The target was the bacterial ribonuclease VapC: MDLILDQIPAGASILIDTNPIIYFLKNSNSASRYQPLFEAVQQGRNELVVTPITLAEVLGGPARTGNEVLLERYEQALTGGAGWRFVALDAGIAVHAARLRARYRLKLPDAIQLATALAAGCFAVVTHDRDFSAVTEIPIIA

The starting design was an 89-residue minibinder: MSKEEKKRQIAKIKFLLLMLLGVYLKRIENAPPSEREKKTKEALEALKELREDARKEVPKDPKSLKKFNKMFDKGEKKIKKLYEKLKKQ

A model of the two together, with the target as the first chain:
């Protein structure tokens, strides 16, 4: 067993990266890995932190197809849904991201994700990606 | 569609419903009393539109359709119940 939720304490805030959300929304085979986390958030057990990076990437699909109704629904859910916290990019996060980028050789969007997770007091970053493999400041749950 | 794929599709529909329902309920609760009826009507219409779009994606077997109808009926009841509660205060 290594369900993602078993690695996350009750009450913890988690920064959620793009791909876990996309897999769930697109009914990918990988969706089942993340479904318990989304259900726990809906039940009030945990909080998910979303950045402008993740929001823009999730909205990419509906934007490309001109599906304005779906775009608005995803925006409303990720920025206003119960248990979801949208955290904007400010100068402090940007400065920290620059330092993290240099330290871990991260792509800029990934450095912003990491800096935001740290600023928001997140327990972990949940991602499907290996780009964070060298990071030691915060648990990376894949 | 496999059994696993059907379960995931229902979970996706439920996720979007519950997240958006939370947004709609919050808008009603946060509205001034003079705006609550308007916000309730908007929420019910948004829910109806969501239901119509989601019906196009729900697996067509009787069990999935029953779950689908139950979740949306419950959502509608929740909106109406909140409005009636706030109206009596």
């Amino acid at each position: 067993m290594d369900l993602i939720l078993d690695q996350i304490p009750a009450g913890a805030s988690i920064l959620i990266d793009t791909n876990p959300i996309i897999y769930f929304l697109k009914n990918s085979n990988s969706a089942s890995r993340y479904q318990p986390l989304f259900e726990a958030v809906q039940q009030g057990r945990n909080e998910l932190v979303v950045t402008p990076i993740t929001l823009a990437e999730v909205l990419g699909g509906p934007a490309r197809t001109g599906n304005e109704v779906l775009l608005e629904r995803y925006e409303q859910a990720l920025t206003g849904g119960a248990g979801w916290r949208f955290v904007a990019l400010d100068a402090g996060i940007a400065v920290h991201a620059a330092r993290l980028r240099a330290r871990y050789r991260l792509k800029l969007p990934d450095a912003i994700q990491l800096a935001t997770a740290l600023a928001a007091g997140c327990f972990a970053v949940v991602t499907h990606d290996r780009d964070f493999s060298a990071v030691t400041e915060i648990p990376i749950i894949a | 569609m496999s059994k696993e794929e059907k379960k995931r599709q229902i979970a996706k529909i439920k996720f979007l419903l519950l997240m958006l329902l939370g947004v709609y309920l919050k808008r009603i609760e946060n509205a001034p009393p003079s705006e609550r009826e308007k916000k309730t009507k908007e929420a019910l219409e948004a829910l109806k539109e969501l239901r119509e779009d989601a019906r196009k994606e729900v697996p067509k077997d009787p069990k999935s359709l029953k779950k689908f109808n139950k979740m949306f009926d419950k959502g509608e009841k929740k909106i109406k119940k909140l409005y009636e509660k706030l109206k009596k205060q």

The site on VapC was mostly helical. It included nonpolar and aromatic residues such as Phe24, Leu25, Tyr74, Ala77 and Trp84, along with polar ones such as Asn27, Gln42 and Arg73. The binder laid its first helix across this surface, while its second helix reached the target's Arg73. All structures and outcomes here are computed predictions, and real binding may differ.

The first mutant, p.Phe15Ala, was about as good a predicted binder as the start, which remained the working design. On the binder's first helix, Phe15 had rested against the target's Phe24, Leu25, Phe38 and Trp84, with a backbone hydrogen bond to Gln42. Alanine kept only Phe24. New contacts from the binder's Arg8, Lys12 and Leu20 may have offset the loss.

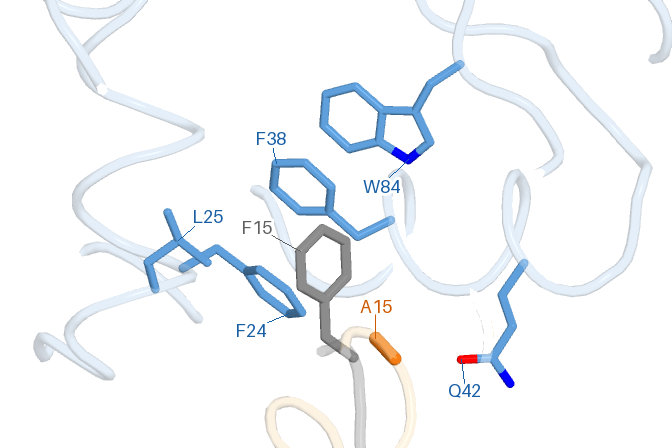
The p.Phe15Ala site, with the old side chain in gray, the new one in orange, and target Phe24, Leu25, Phe38, Gln42 and Trp84 in blue. Each close-up shows one of several predicted models, with close polar atoms joined by dashes; some don't hold up in repeat predictions, and the text doesn't count them.

With p.Lys26Arg, predicted binding was essentially unchanged, and lysine stayed. It had only grazed the target's Gly80, whereas arginine formed a hydrogen bond to that residue's backbone. The added bond brought no clear benefit.

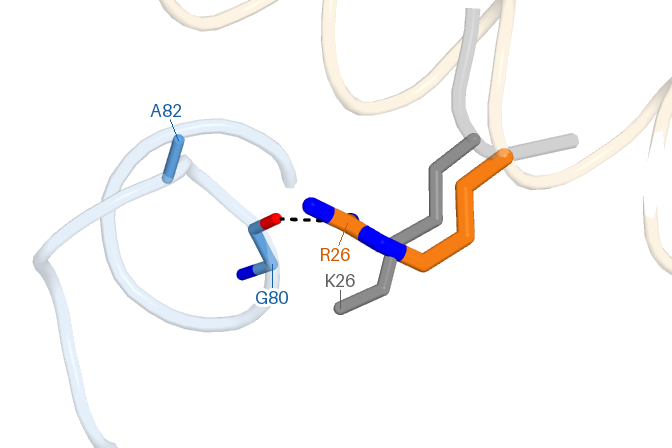
The p.Lys26Arg substitution beside target Gly80 and Ala82.

The substitution p.Arg27Phe made a much poorer predicted binder and was dropped. The binder's Arg27 had made only glancing contact with the target's Gln76, yet the mutant could not be placed on VapC with confidence. So slight a contact did not explain so large an effect.

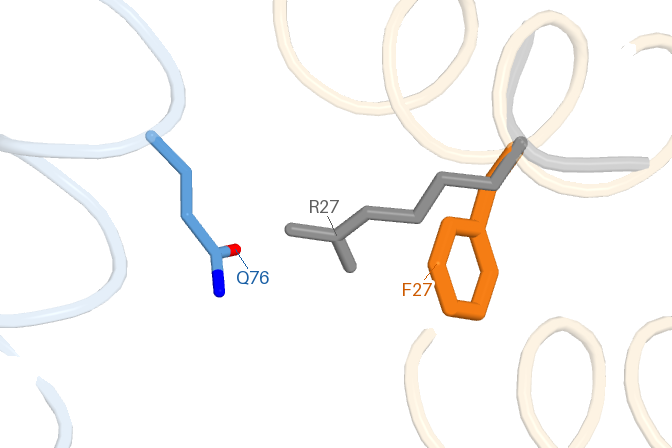
The p.Arg27Phe mutant overlaid on the earlier pose, near target Gln76.

Next came p.Leu20Asn, a poorer predicted binder than the working design. Both side chains lay against the target's Arg73, so the partner had not changed. Nonpolar leucine may simply have suited the hydrocarbon stretch of that arginine better than a polar amide did.

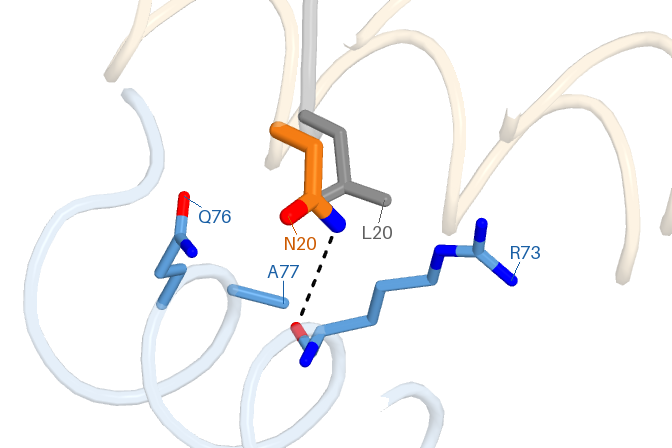
The p.Leu20Asn substitution with target Arg73, Gln76 and Ala77.

Reversing a charge with p.Arg8Glu gave a far poorer predicted binder. The binder's Arg8 had made hydrogen bonds to the target's Asn27 and Asn29 and to the backbone of Ser28. With glutamate, no reliable binding pose emerged. This polar edge of the site may have preferred a long, positive side chain to a shorter acidic one.

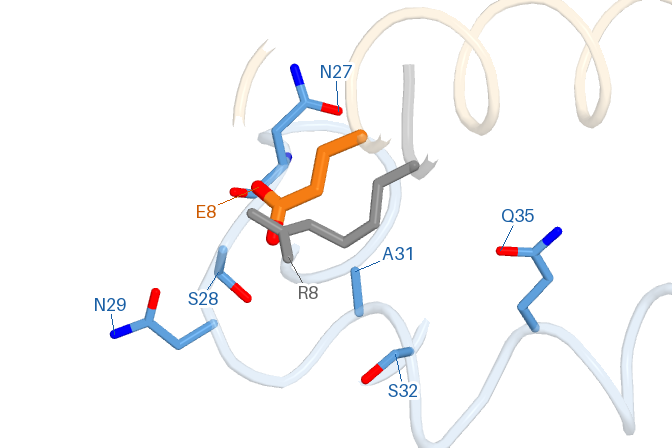
The p.Arg8Glu substitution among target Asn27, Ser28, Asn29, Ala31, Ser32 and Gln35.

The mutant p.Leu20Phe was a poorer predicted binder, so leucine remained. The ring reached beyond the target's Arg73 to Tyr74 and Ala77. Elsewhere, however, the binder's Lys12 lost the target's Leu25, and its Phe15 lost Trp84. Making room for the ring may have disturbed the fit along the helix.

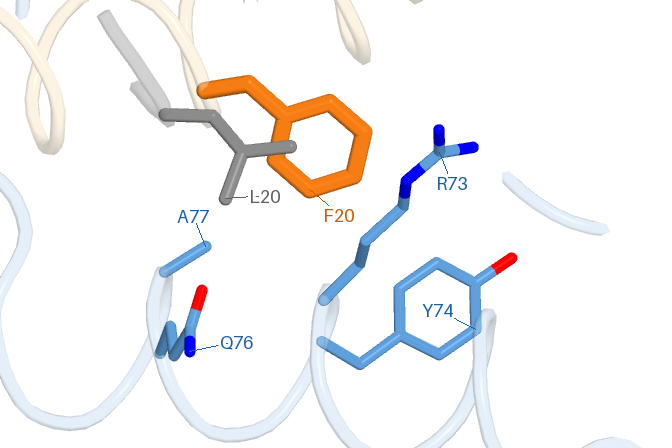
The p.Leu20Phe substitution with target Arg73, Tyr74, Gln76 and Ala77.

Another charge reversal, p.Lys12Glu, produced a much poorer predicted binder. The binder's Lys12 had leaned on the target's Leu25, presumably through its carbon chain, while the mutant's placement was too uncertain to read. A carboxylate may have been a poor match for that nonpolar spot.

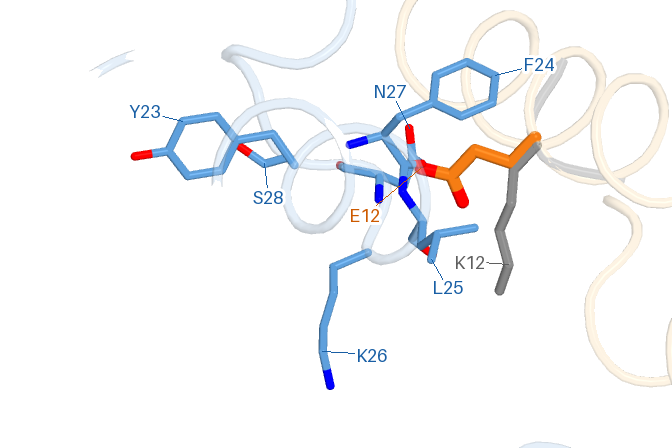
The p.Lys12Glu mutant overlaid on the earlier pose, beside target residues Tyr23 through Ser28.

At the same position, p.Lys12Pro made a better predicted binder and became the working design. Proline sat against the target's Phe24 as well as Leu25, suggesting that a compact nonpolar ring suited the patch, even though proline often strains a helix. The binder's Met19 and Leu20 also gained contacts with the target's Gln42 and Gln76, respectively. The improvement came despite the loss of hydrogen bonds from the binder's Arg8 to the target's Asn27 and Asn29, and from its Gln9 to Asn27.

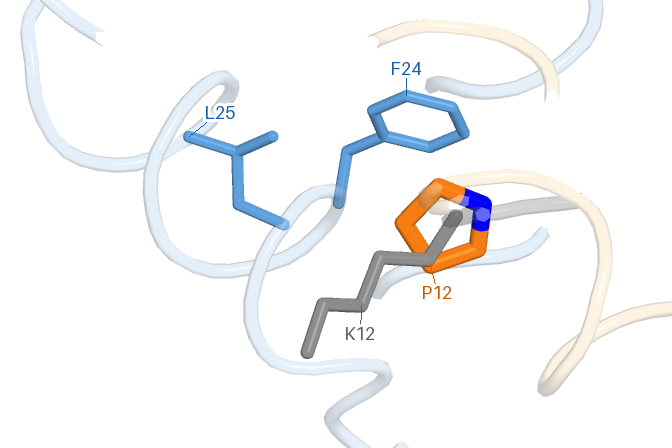
The p.Lys12Pro substitution beside target Phe24 and Leu25.

Added to that design, p.Arg8Thr yielded a poorer predicted binder and was not kept. By then the binder's Arg8 only brushed the target's Asn27, Ser32 and Gln35, and threonine brushed Asn27 and Gln35. Shorter reach or lost charge may have mattered, but these faint contacts did not settle it.

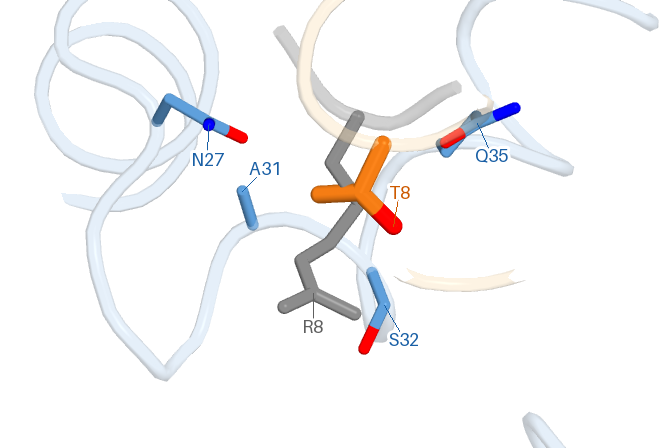
The p.Arg8Thr substitution with target Asn27, Ala31, Ser32 and Gln35.

On the second helix, p.Leu50Asn resulted in a far poorer predicted binder. Asparagine still met the target's Arg73, as leucine had, but the binder's Ala11, Phe15 and Met19 lost their respective contacts with the target's Phe24, Leu25 and Ala77. New second-helix contacts with the target's Asn67 and Val69 suggested that the binder had shifted at the first helix's expense.

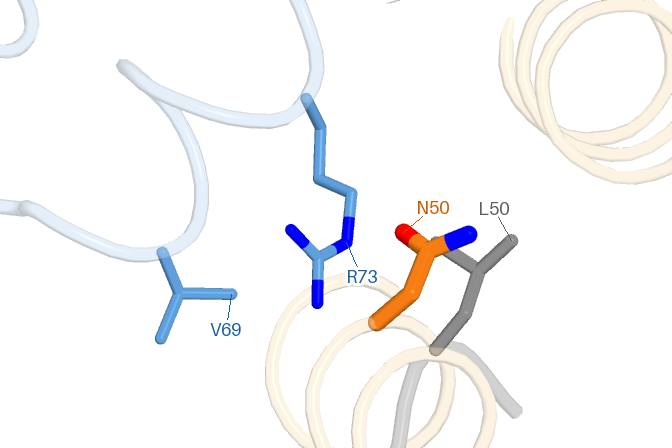
The p.Leu50Asn substitution beside target Val69 and Arg73.

With p.Ala11Tyr, the design became a much poorer predicted binder. The binder's Ala11 had tucked against the target's Phe24 and Gln35, whereas the tyrosine mutant had no dependable pose. There was probably too little room for a large ring.

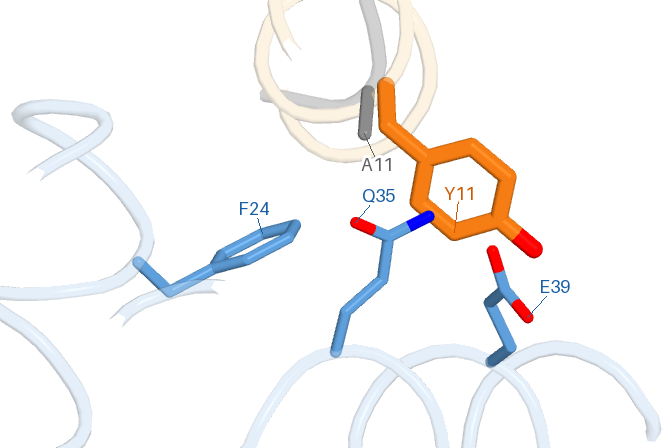
The p.Ala11Tyr mutant overlaid on the earlier pose, near target Phe24, Gln35 and Glu39.

The mutant p.Asp53Tyr was a far poorer predicted binder than the working design. Aspartate had formed a salt bridge with the target's Arg73, and tyrosine lay against the target's Leu70 instead. The binder's Tyr24 gained hydrogen bonds to Arg73 and Gln76 on VapC, but its Ala11 and Phe15 lost the target's Phe24 and Leu25, respectively. The charge pair may have helped hold both helices in position.

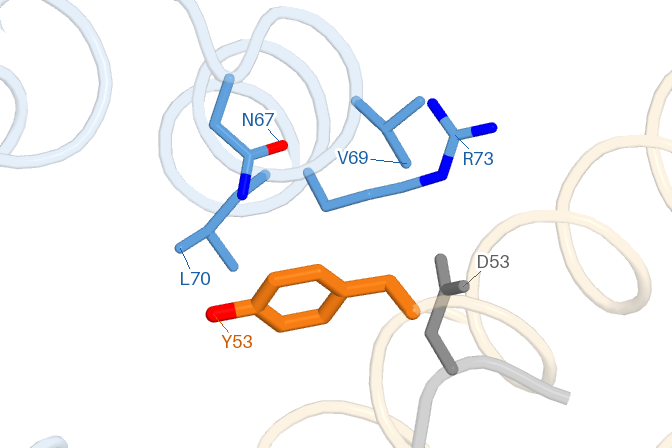
The p.Asp53Tyr substitution with target Asn67, Val69, Leu70 and Arg73.

Back on the first helix, p.Met19Gln gave a better predicted binder and joined Pro12 in the working design. Methionine had touched the target's Gln42, Ala77 and Gly81. Glutamine kept the latter two and added a hydrogen bond to the backbone of Ala77, while the binder's Phe15 gained the target's Leu78. The amide likely helped by offering similar reach together with a donor for a backbone carbonyl.

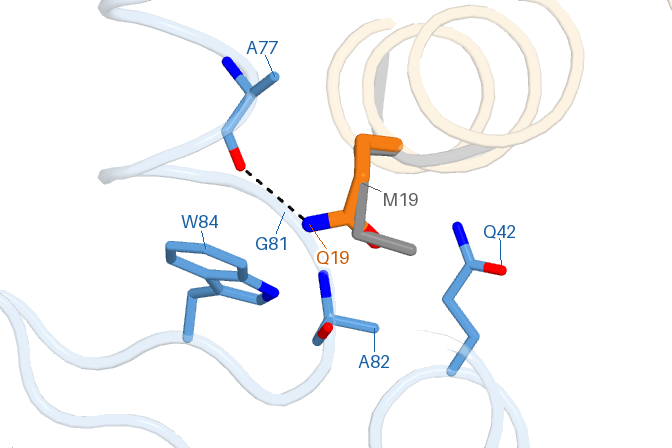
The p.Met19Gln substitution among target Gln42, Ala77, Gly81, Ala82 and Trp84.

One turn along, p.Val23Ile made a poorer predicted binder, and valine was retained. Valine had rested on the target's Gly80, and isoleucine also reached Gln76 and Gly81. Meanwhile the binder's Leu20 lost the target's Ala77, so the extra bulk may have propped the helix away from the surface.

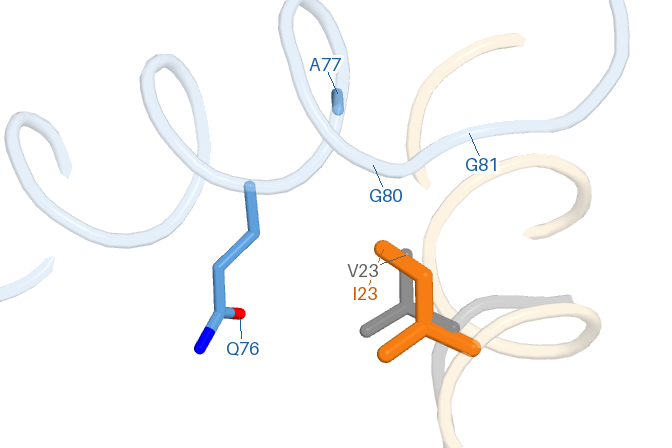
The p.Val23Ile substitution with target Gln76, Ala77, Gly80 and Gly81.

In a binder loop, p.Ala31Leu led to a much poorer predicted binder. Alanine had made no consistent contact with VapC, and the mutant could not be positioned reliably. The contacts offered no explanation, though an effect on the binder's own fold was possible.

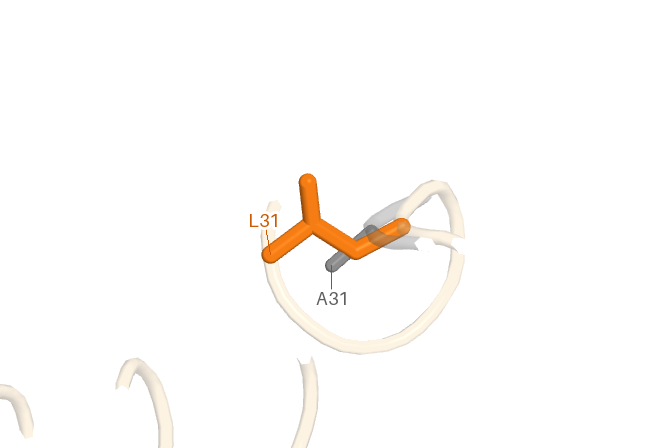
The p.Ala31Leu mutant overlaid on the earlier pose, with no target residue close enough to draw.

The substitution p.Ala11Ile produced a far poorer predicted binder and was set aside. Like alanine, isoleucine touched the target's Phe24 and Gln35, but contacts rearranged farther along. The binder's Phe15 traded the target's Leu78 for Phe38, its Leu16 lost Tyr74, and its Gln19 gained a hydrogen bond to Gln42. As with tyrosine here, a larger side chain seemed to interfere with how the helix sat.

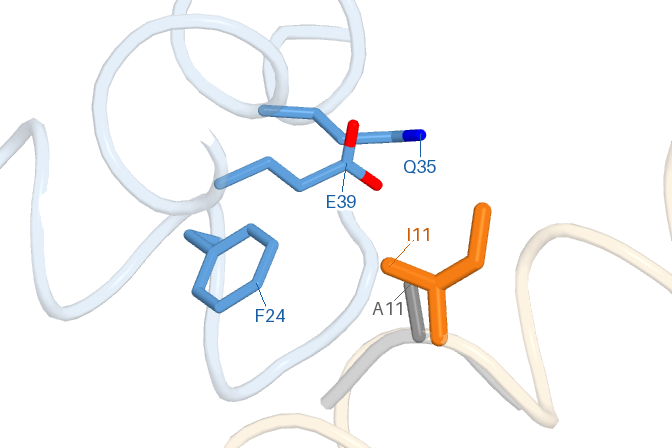
The p.Ala11Ile substitution beside target Phe24, Gln35 and Glu39.

The best design overall was p.Lys12Pro/p.Met19Gln, a far better predicted binder than the start, with a confidently modelled interface.

Its sequence was: MSKEEKKRQIAPIKFLLLQLLGVYLKRIENAPPSEREKKTKEALEALKELREDARKEVPKDPKSLKKFNKMFDKGEKKIKKLYEKLKKQ

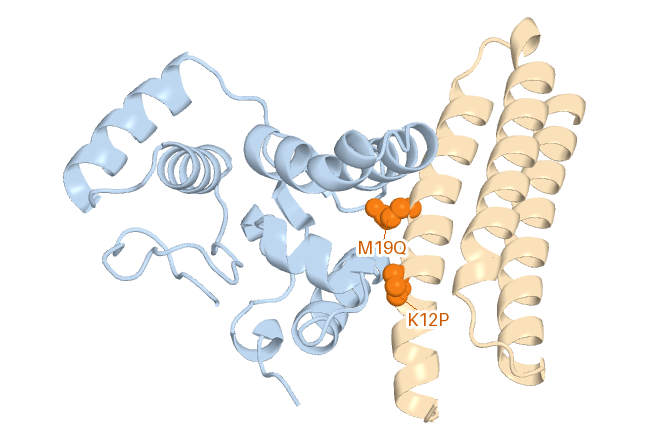
The final complex, with VapC in pale blue, the binder in pale orange, and the binder's Pro12 and Gln19 side chains as orange spheres.

Against VapC, the predictions favored a closely seated first helix. At the target's Phe24 and Leu25, that meant compact nonpolar residues, with alanine at binder position 11 and proline at 12. Farther along, they favored glutamine at 19 to bond with the backbone of the target's Ala77, leucine at 20, and valine at 23 over the target's Gly80. The binder's Phe15, Leu16 and Leu18 filled out this face, although alanine was tolerated at 15 and the other two were not varied. The target's Arg73 was best served by nonpolar packing from the binder's Leu20 and Leu50 and a salt bridge from Asp53.

The predictions disfavored added bulk at binder positions 11, 20 and 23, glutamate at 8 or 12, asparagine at 20 or 50, and tyrosine in place of the acid at 53. They also favored keeping the binder's Arg8, Arg27 and Ala31, even though these ended with little or no contact with the target.